# Reading a nanobody's interface, one replacement at a time

## The starting design and how it sits

Our target is a DUF1971 domain-containing protein from Bradyrhizobium sp., and our binder is a nanobody, a single antibody domain. Everything I say about structure or binding comes from computed predictions; nothing here has been measured.

The target sequence: MNEQSELWQAIPPGLPADVVAYGRTPDFTPQTLPAAFKSAHTTKSGVWGLIRVLEGRLSYHLELPHEGSKLVSAGETAPIPPNIPHRVAFVEGGRFFVEFFKKRNP

The starting binder: QVQLVESGGGLVQTGDSLRLSCAASGRTLSDYTIGWFRQAPGKERELVAAILWDPGIAYYADFAKGRFTISRDNAKNMLYLRMSSLKPEDTAVYYCAAMSMKKNSLAPGEFDYWGQGTQVTVSS

This is the structural model for those sequences.
Amino acid sequence: MNEQSELWQAIPPGLPADVVAYGRTPDFTPQTLPAAFKSAHTTKSGVWGLIRVLEGRLSYHLELPHEGSKLVSAGETAPIPPNIPHRVAFVEGGRFFVEFFKKRNP
Amino acid sequence: QVQLVESGGGLVQTGDSLRLSCAASGRTLSDYTIGWFRQAPGKERELVAAILWDPGIAYYADFAKGRFTISRDNAKNMLYLRMSSLKPEDTAVYYCAAMSMKKNSLAPGEFDYWGQGTQVTVSS
């Protein structure tokens, strides 16, 4: 399996069909968001995130050389592919969490 | 289910560094949200740091930022807290704790599994 093939050029429209949820972060607010989320950071092999916005609005950006951005409003979601540098910031205050997904076990 | 045992506490001087360890057994730490809490005499238990994102994104309390580092060794099933630039106000019992990755907050009441604690005393 070539993990480098999971690098994405844009925010994908959804999660792959072969991943399943296994956990989540706690809820984040503007007061509790770790600084690492506000600057470029990546996941490592095999783990997808799904941003779930509960209140307000979040900006979500892929970092160069990848291109993609999305405003994610309450009730909406956005996938985070593995191994992609990205950052998030609150636009209109609020609350969100990230749900974690990995490939289904054999 | 998971059993947690802390070690590495002791008496140190202001400015020193210390590394706390937490050995897990029964279950793997990667199945949990895990972190460190502390409790000074007469105070409520407070969060120090927790691992939020696999791999390696952590929450730190304001007093810990820039001085403490949480880390995990999945192969050894160990959680660590490296503390530097220690101050007398860091004196407390430090606890390793774990909760289901389905919880929505880091409040102490959300954590189901706790170690016995290890004392850290920082002299002036």

Binder residues are numbered straight along the chain, not by an antibody scheme. Two loops do most of the work. In CDR2, L52 sits against the target's P26 and F28, while W53 reaches a group that includes T25, F37 and F100. P55 rests on T43 and K44, and I57 on A36, F37 and H41. In CDR3, M101 covers G23 and F100, and its backbone hydrogen-bonds to the backbone of R24. N104 makes a similar backbone pairing with D27, and L106 lies on P26.

So the target offers a largely apolar, partly aromatic surface, with a lysine, K44, at one side. This design is our first reference. As each replacement comes up, try guessing its fate.

## D54Y

Our first candidate swaps an acid in CDR2 for a large aromatic. D54Y appears to impair binding, by prediction. In the reference, D54 has no steady contact with the target, so no obvious partner is given up. With Y54, however, the model finds no placement it trusts. Perhaps the much bulkier ring is hard to fit here, but the contacts can't confirm that. The reference stays.

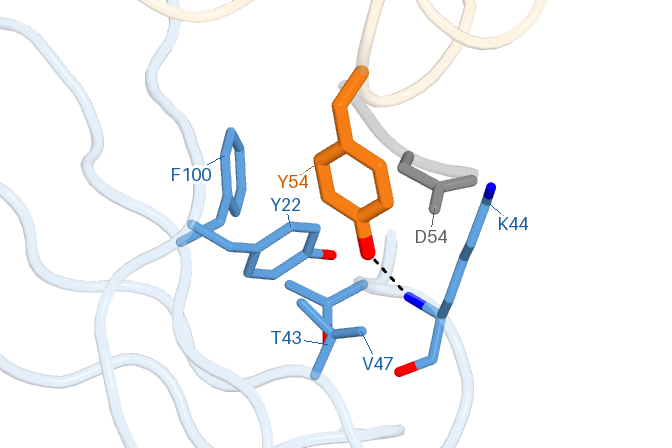
Close-up of D54Y, with the old side chain in gray, the new one in orange and target residues Y22, T43, K44, V47 and F100 in blue. Here and below, any dashes link polar atoms that lie close in one sampled model; only those that persist from model to model count as bonds in the text.

## K103Q

Now to CDR3, where a positive charge becomes a neutral amide. Modeling suggests that, upon K103Q, the binder loses affinity for the target. K103 makes only light contact with the target's R24, T25 and P26, and Q103 leaves the model without a dependable pose. Those faint touches don't explain the loss, so I leave the cause open. We keep the reference.

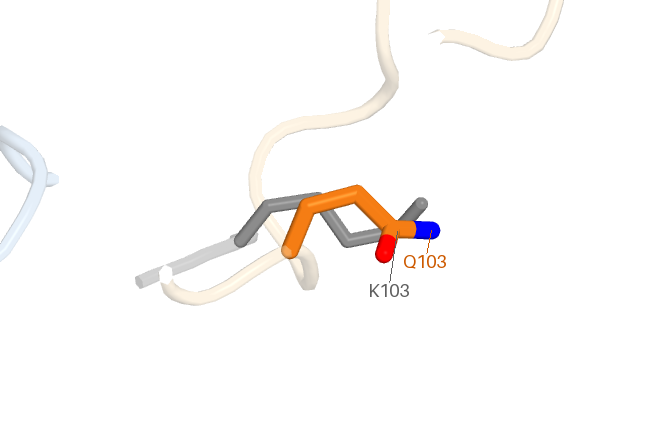
Close-up of K103Q, the variant laid onto the earlier design's pose, with no target residue close enough to be drawn.

## L106K

Further along CDR3, a greasy side chain gives way to a charged one. For L106K, the predicted consequence for complex formation is a loss. L106 rests on the target's P26, an apolar pairing. Once K106 is in place, the predicted arrangement is no longer reliable. A likely reason is that a charged side chain is a poor match for proline. The reference is unchanged.

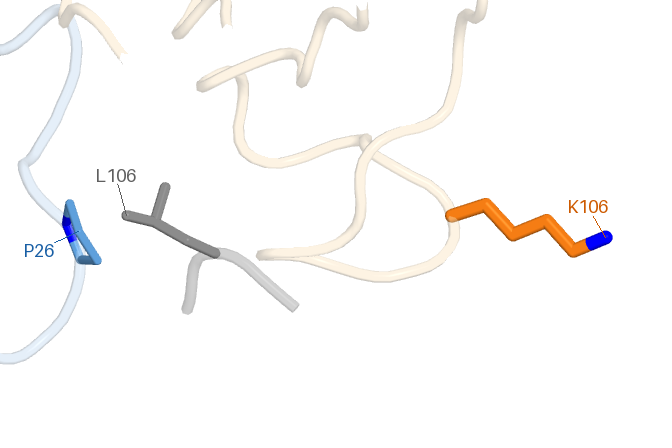
Close-up of L106K, the variant laid onto the earlier design's pose, with target residue P26 drawn.

## S105V

Next door, a small polar residue becomes a branched apolar one. Provided S105V is present, the binder's hold on the target is expected to loosen. S105 only grazes P26 in the reference, and with V105 the model can't commit to a binding mode. You might have expected valine to suit a proline neighbor. The contacts don't tell us why it fails to help, and the candidate is set aside.

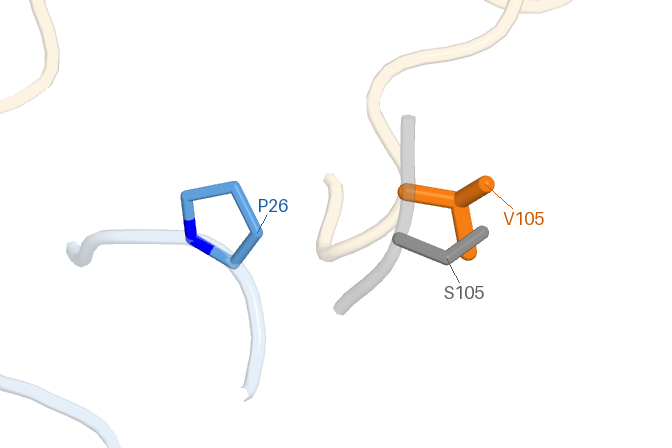
Close-up of S105V, with target residue P26 drawn.

## L52D

Back in CDR2, leucine is exchanged for an acid. Binding is what we examine for L52D, and the predicted result is a loss relative to the reference. L52 lies against the target's P26 and F28, both apolar. D52 yields no pose worth interpreting. The inference is simple: a negative charge is a poor substitute for a greasy side chain facing proline and phenylalanine. Leucine remains.

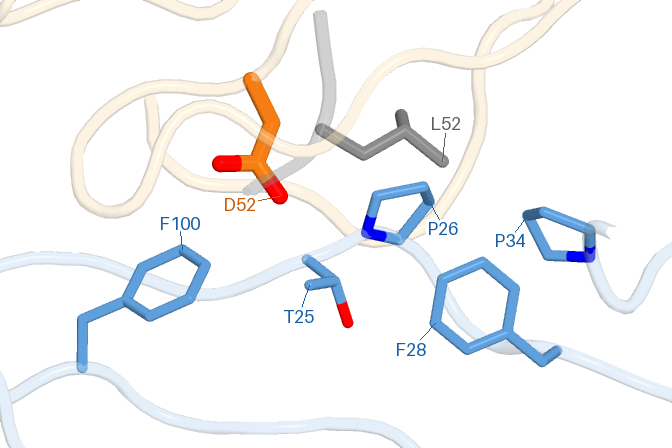
Close-up of L52D, the variant laid onto the earlier design's pose, with target residues T25, P26, F28, P34 and F100 drawn.

## L106D

Here is position 106 again, this time with the opposite charge from lysine. L106D, too, appears to impair binding in the predictions. The contact at stake is the same, L106 on the target's P26, and again the model offers no convincing placement. Since both charges fare worse than leucine, the problem is probably charge itself, not its sign. The reference carries on.

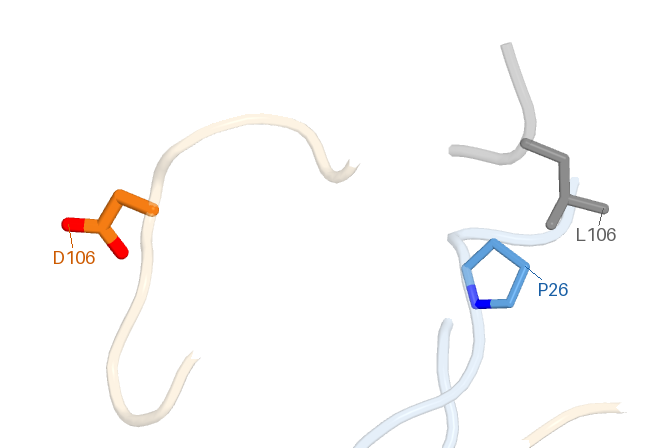
Close-up of L106D, the variant laid onto the earlier design's pose, with target residue P26 drawn.

## S105G

We return to 105, now removing the side chain altogether. Upon S105G, modeling suggests the binder loses affinity for the target. S105 had only that slight brush with P26, and G105 leaves the pose uncertain. Glycine can make a loop more flexible, but valine also did worse here, and flexibility wouldn't explain that. The contacts leave both results unexplained, and serine stays.

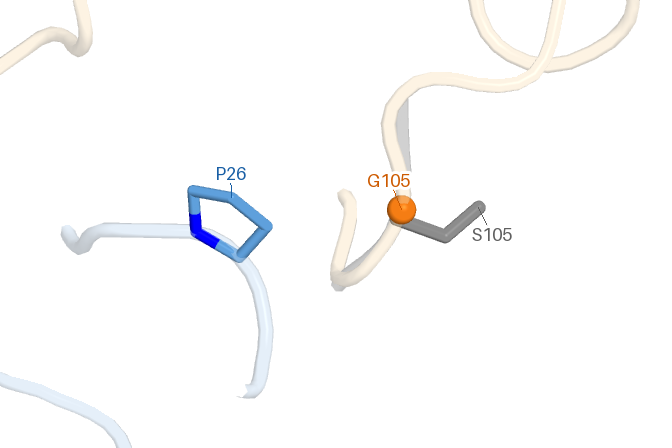
Close-up of S105G, the variant laid onto the earlier design's pose, with target residue P26 drawn.

## N104D

This candidate changes a neutral amide to an acid of nearly the same size. The predicted consequence of N104D for complex formation is a loss. N104's listed contact is between its backbone and the backbone of the target's D27, which doesn't depend directly on the side chain. Still, D104 gives no settled pose. One plausible reason is repulsion, since the replacement places a second negative charge near D27. Asparagine is kept.

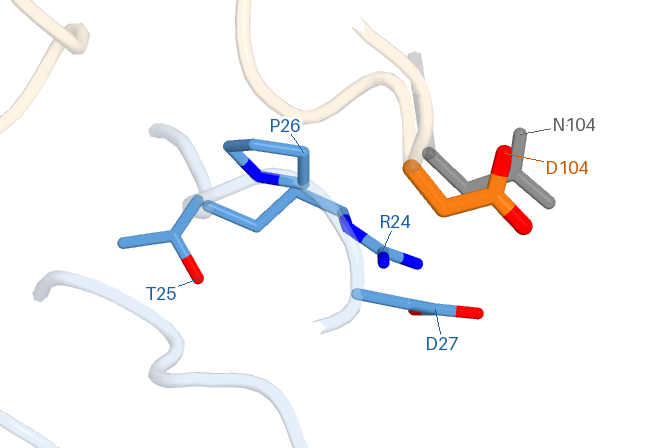
Close-up of N104D, the variant laid onto the earlier design's pose, with target residues R24, T25, P26 and D27 drawn.

## Y59I

At the far end of CDR2, an aromatic side chain becomes a smaller, branched one. With Y59I present, the binder's hold on the target is predicted to loosen. In this pose Y59 has only a passing contact with T32, and I59 leaves the model undecided about how the partners meet. So little contact is at stake that the loss goes unexplained. Tyrosine stays in the reference.

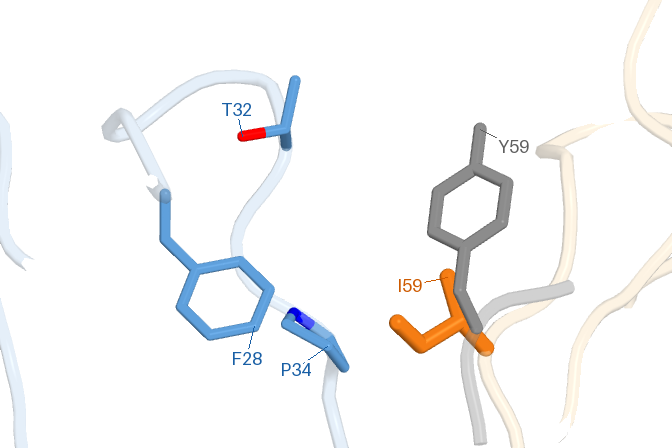
Close-up of Y59I, with target residues F28, T32 and P34 drawn.

## M101F

Now a flexible apolar residue is traded for a rigid aromatic one. We examine binding for M101F, and the prediction is a loss relative to the reference. M101 covers the target's G23 and F100, while its backbone pairs with R24's. F101 is apolar too, yet no trustworthy pose emerges. Perhaps the stiffer ring can't adapt to the space that methionine fills. The reference is retained.

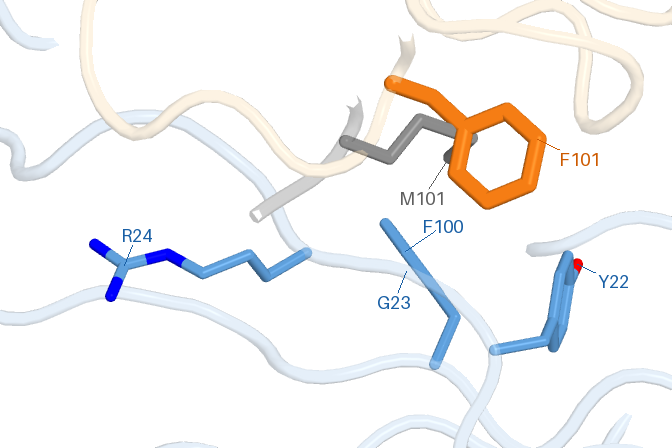
Close-up of M101F, with target residues Y22, G23, R24 and F100 drawn.

## P55I

Proline at the tip of CDR2 now becomes isoleucine. P55I appears to improve binding to the target, according to the model, and it becomes the new reference.

P55 had rested on T43 and K44; I55 instead meets V47 and F100, two apolar partners that suit it. But the whole pose shifts as well. L52 gives up P26 and F28 and picks up F100, W53 loses F37, D54 gains a hydrogen bond to Y22, and Y59 now lies on P26. The gain may therefore belong to the rearrangement as much as to the new side chain.

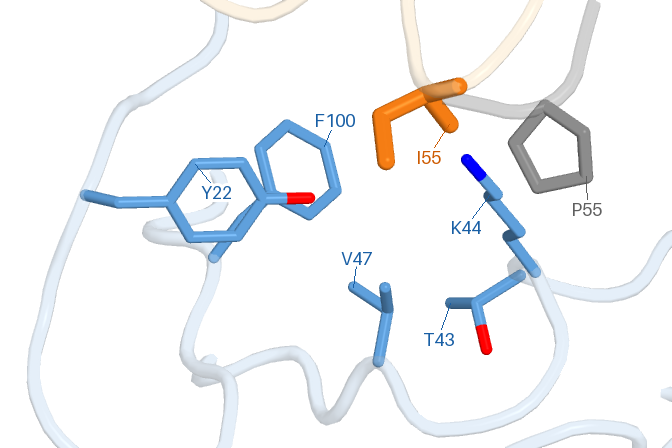
Close-up of P55I, with target residues Y22, T43, K44, V47 and F100 drawn.

## K102D

With the new reference in hand, we reverse a charge in CDR3. Upon K102D, the binder is modelled as retaining its affinity for the target. K102 touches Y22 and R24 only lightly, and D102 keeps just a light touch on R24. With so little contact on either side of the change, a neutral outcome makes sense. It brings no gain, so K102 stays.

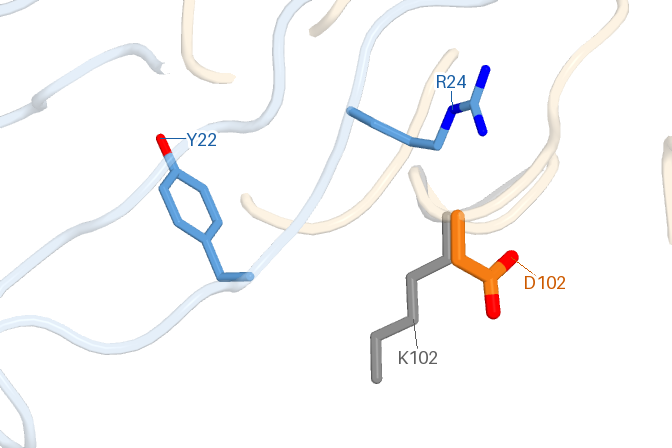
Close-up of K102D, with target residues Y22 and R24 drawn.

## Y59M

Position 59 comes back, but in the shifted pose, where Y59 lies against the target's P26, F28 and P34. For Y59M, the predicted consequence for complex formation is a gain. M59 keeps P26 and F28, although P34 drops off the list, so contact count doesn't account for the benefit. A long, flexible apolar side chain may simply suit this surface. The earlier isoleucine was tried in a different pose, so the two aren't a clean comparison. M59 is carried forward.

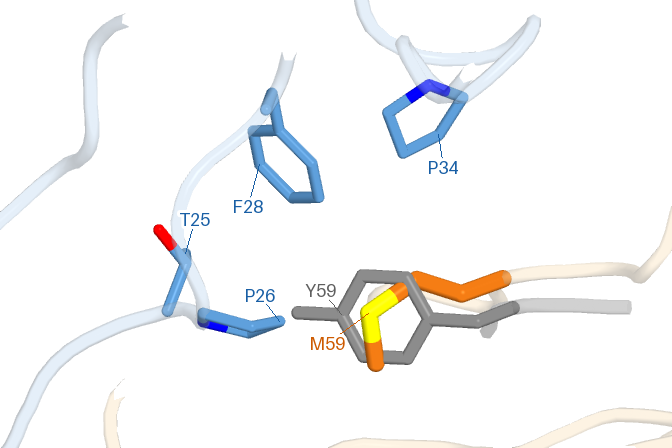
Close-up of Y59M, with target residues T25, P26, F28 and P34 drawn.

## L52I

This one is subtle: the same atoms, branched differently. Provided L52I is present, the binder's hold on the target is predicted to tighten. L52 meets T25 and F100 in the current reference, and I52 meets the same pair. The contact list can't show the source of the gain; a better fit of the branched shape is one possibility. I52 joins the reference.

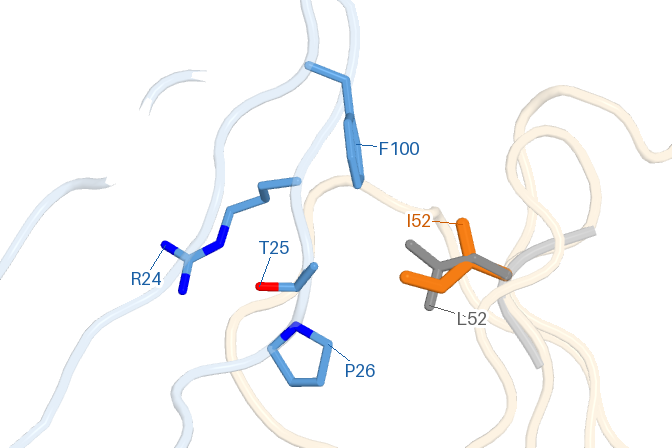
Close-up of L52I, with target residues R24, T25, P26 and F100 drawn.

## L106H

Leucine 106 now faces a polar ring. When we examine binding for L106H, the predicted result is a large loss relative to the reference. L106 still lies on P26, and with H106 the model again has no pose to stand behind. Lysine, aspartate and histidine are all more polar than leucine, and all do worse, which suggests an apolar residue is needed here. L106 remains.

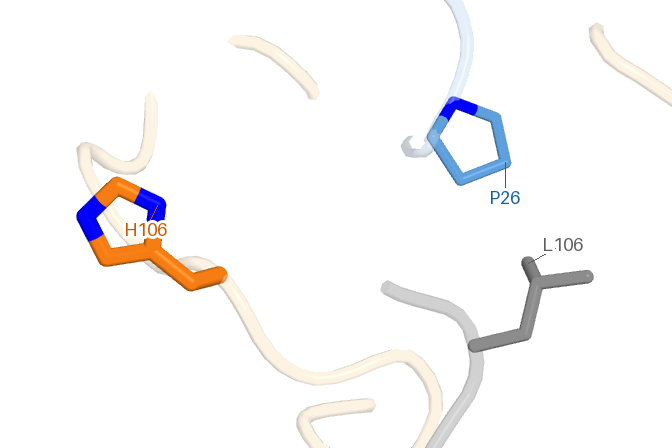
Close-up of L106H, the variant laid onto the earlier design's pose, with target residue P26 drawn.

## I55V

What if the isoleucine at 55 is trimmed slightly? I55V appears to have no real effect on predicted binding. I55 lies on the target's F100, and V55 does the same. Both are branched and apolar, so their similar standing is unsurprising. With nothing gained, I55 stays.

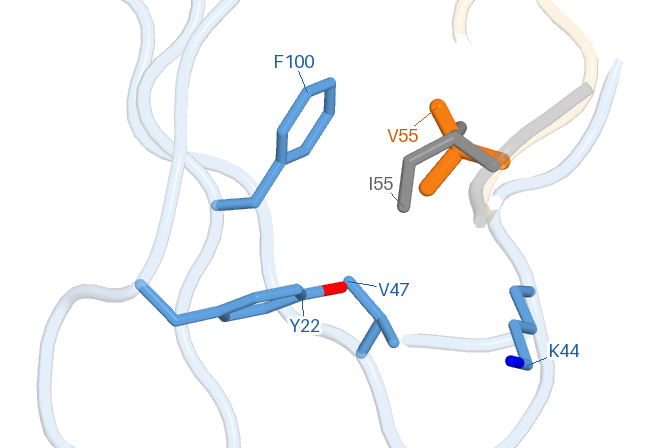
Close-up of I55V, with target residues Y22, K44, V47 and F100 drawn.

## D54E

Here the charge is preserved and the side chain grows longer. Upon D54E, modeling suggests the binder loses affinity for the target. In the current pose D54 hydrogen-bonds to Y22, packs on K44 and forms a salt bridge with it. E54 keeps the salt bridge but loses the other two contacts. The extra length probably costs aspartate's compact fit. D54 holds its place.

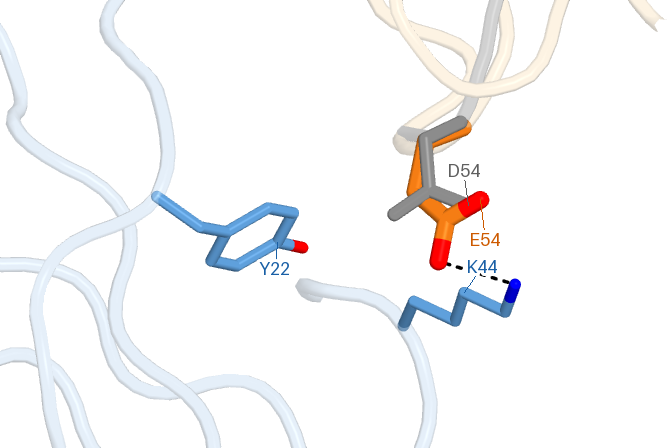
Close-up of D54E, with target residues Y22 and K44 drawn.

## I52S

Finally, the isoleucine at 52 becomes a small polar serine. The predicted consequence of I52S for complex formation is a large loss. I52 lies on T25 and F100; S52 has no steady contact with the target, and M101 also lets go of Y22. The likely reason is the loss of apolar bulk beside F100. The reference stands.

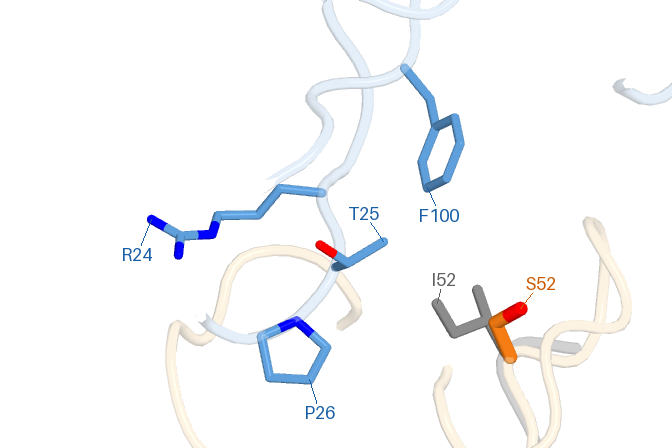
Close-up of I52S, with target residues R24, T25, P26 and F100 drawn.

## The design we end with

The best candidate overall carries L52I, P55I and Y59M, and it is predicted to bind far better than the starting design.

The final binder: QVQLVESGGGLVQTGDSLRLSCAASGRTLSDYTIGWFRQAPGKERELVAAIIWDIGIAMYADFAKGRFTISRDNAKNMLYLRMSSLKPEDTAVYYCAAMSMKKNSLAPGEFDYWGQGTQVTVSS

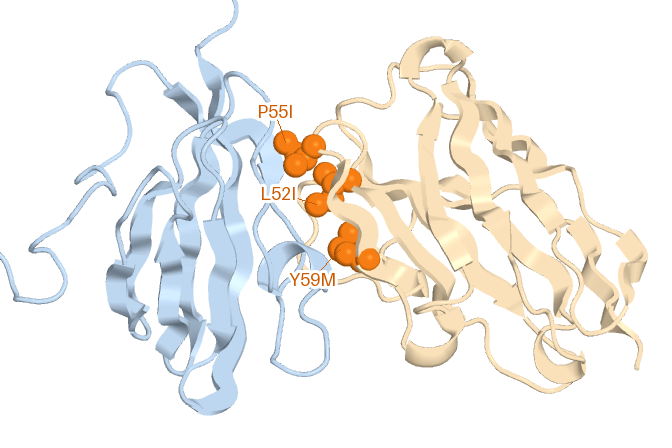
The whole final complex, with the target in pale blue, the binder in pale orange and the side chains that differ from the start as orange spheres.

## What this target wants from a binder

The predictions favor an apolar CDR2 set against the target's F100, T25, P26 and F28. Position 52 wants a greasy side chain: isoleucine ranks above leucine, while aspartate and serine both cost binding. At 55, isoleucine and valine look interchangeable, though the original gain from isoleucine came with a shift in pose. At 59, methionine is favored in the final pose, and isoleucine's poor showing belongs to the earlier one.

Between these apolar contacts, position 54 favors a short acid that can reach both K44 and Y22. Glutamate keeps the charge but does worse, and tyrosine did worse in the starting pose.

In CDR3, keep leucine at 106 against P26 and avoid charged or polar replacements. Methionine at 101 is favored over phenylalanine, and asparagine at 104 over aspartate, each on the evidence of a single replacement. Serine at 105 and lysine at 103 also look best left alone, for reasons the contacts don't reveal. Position 102 seems tolerant, at least of a switch to aspartate.

The broad lesson is to match apolar with apolar around F100 and P26, place one compact acid by K44, and remember that a shift in pose can change what a position needs.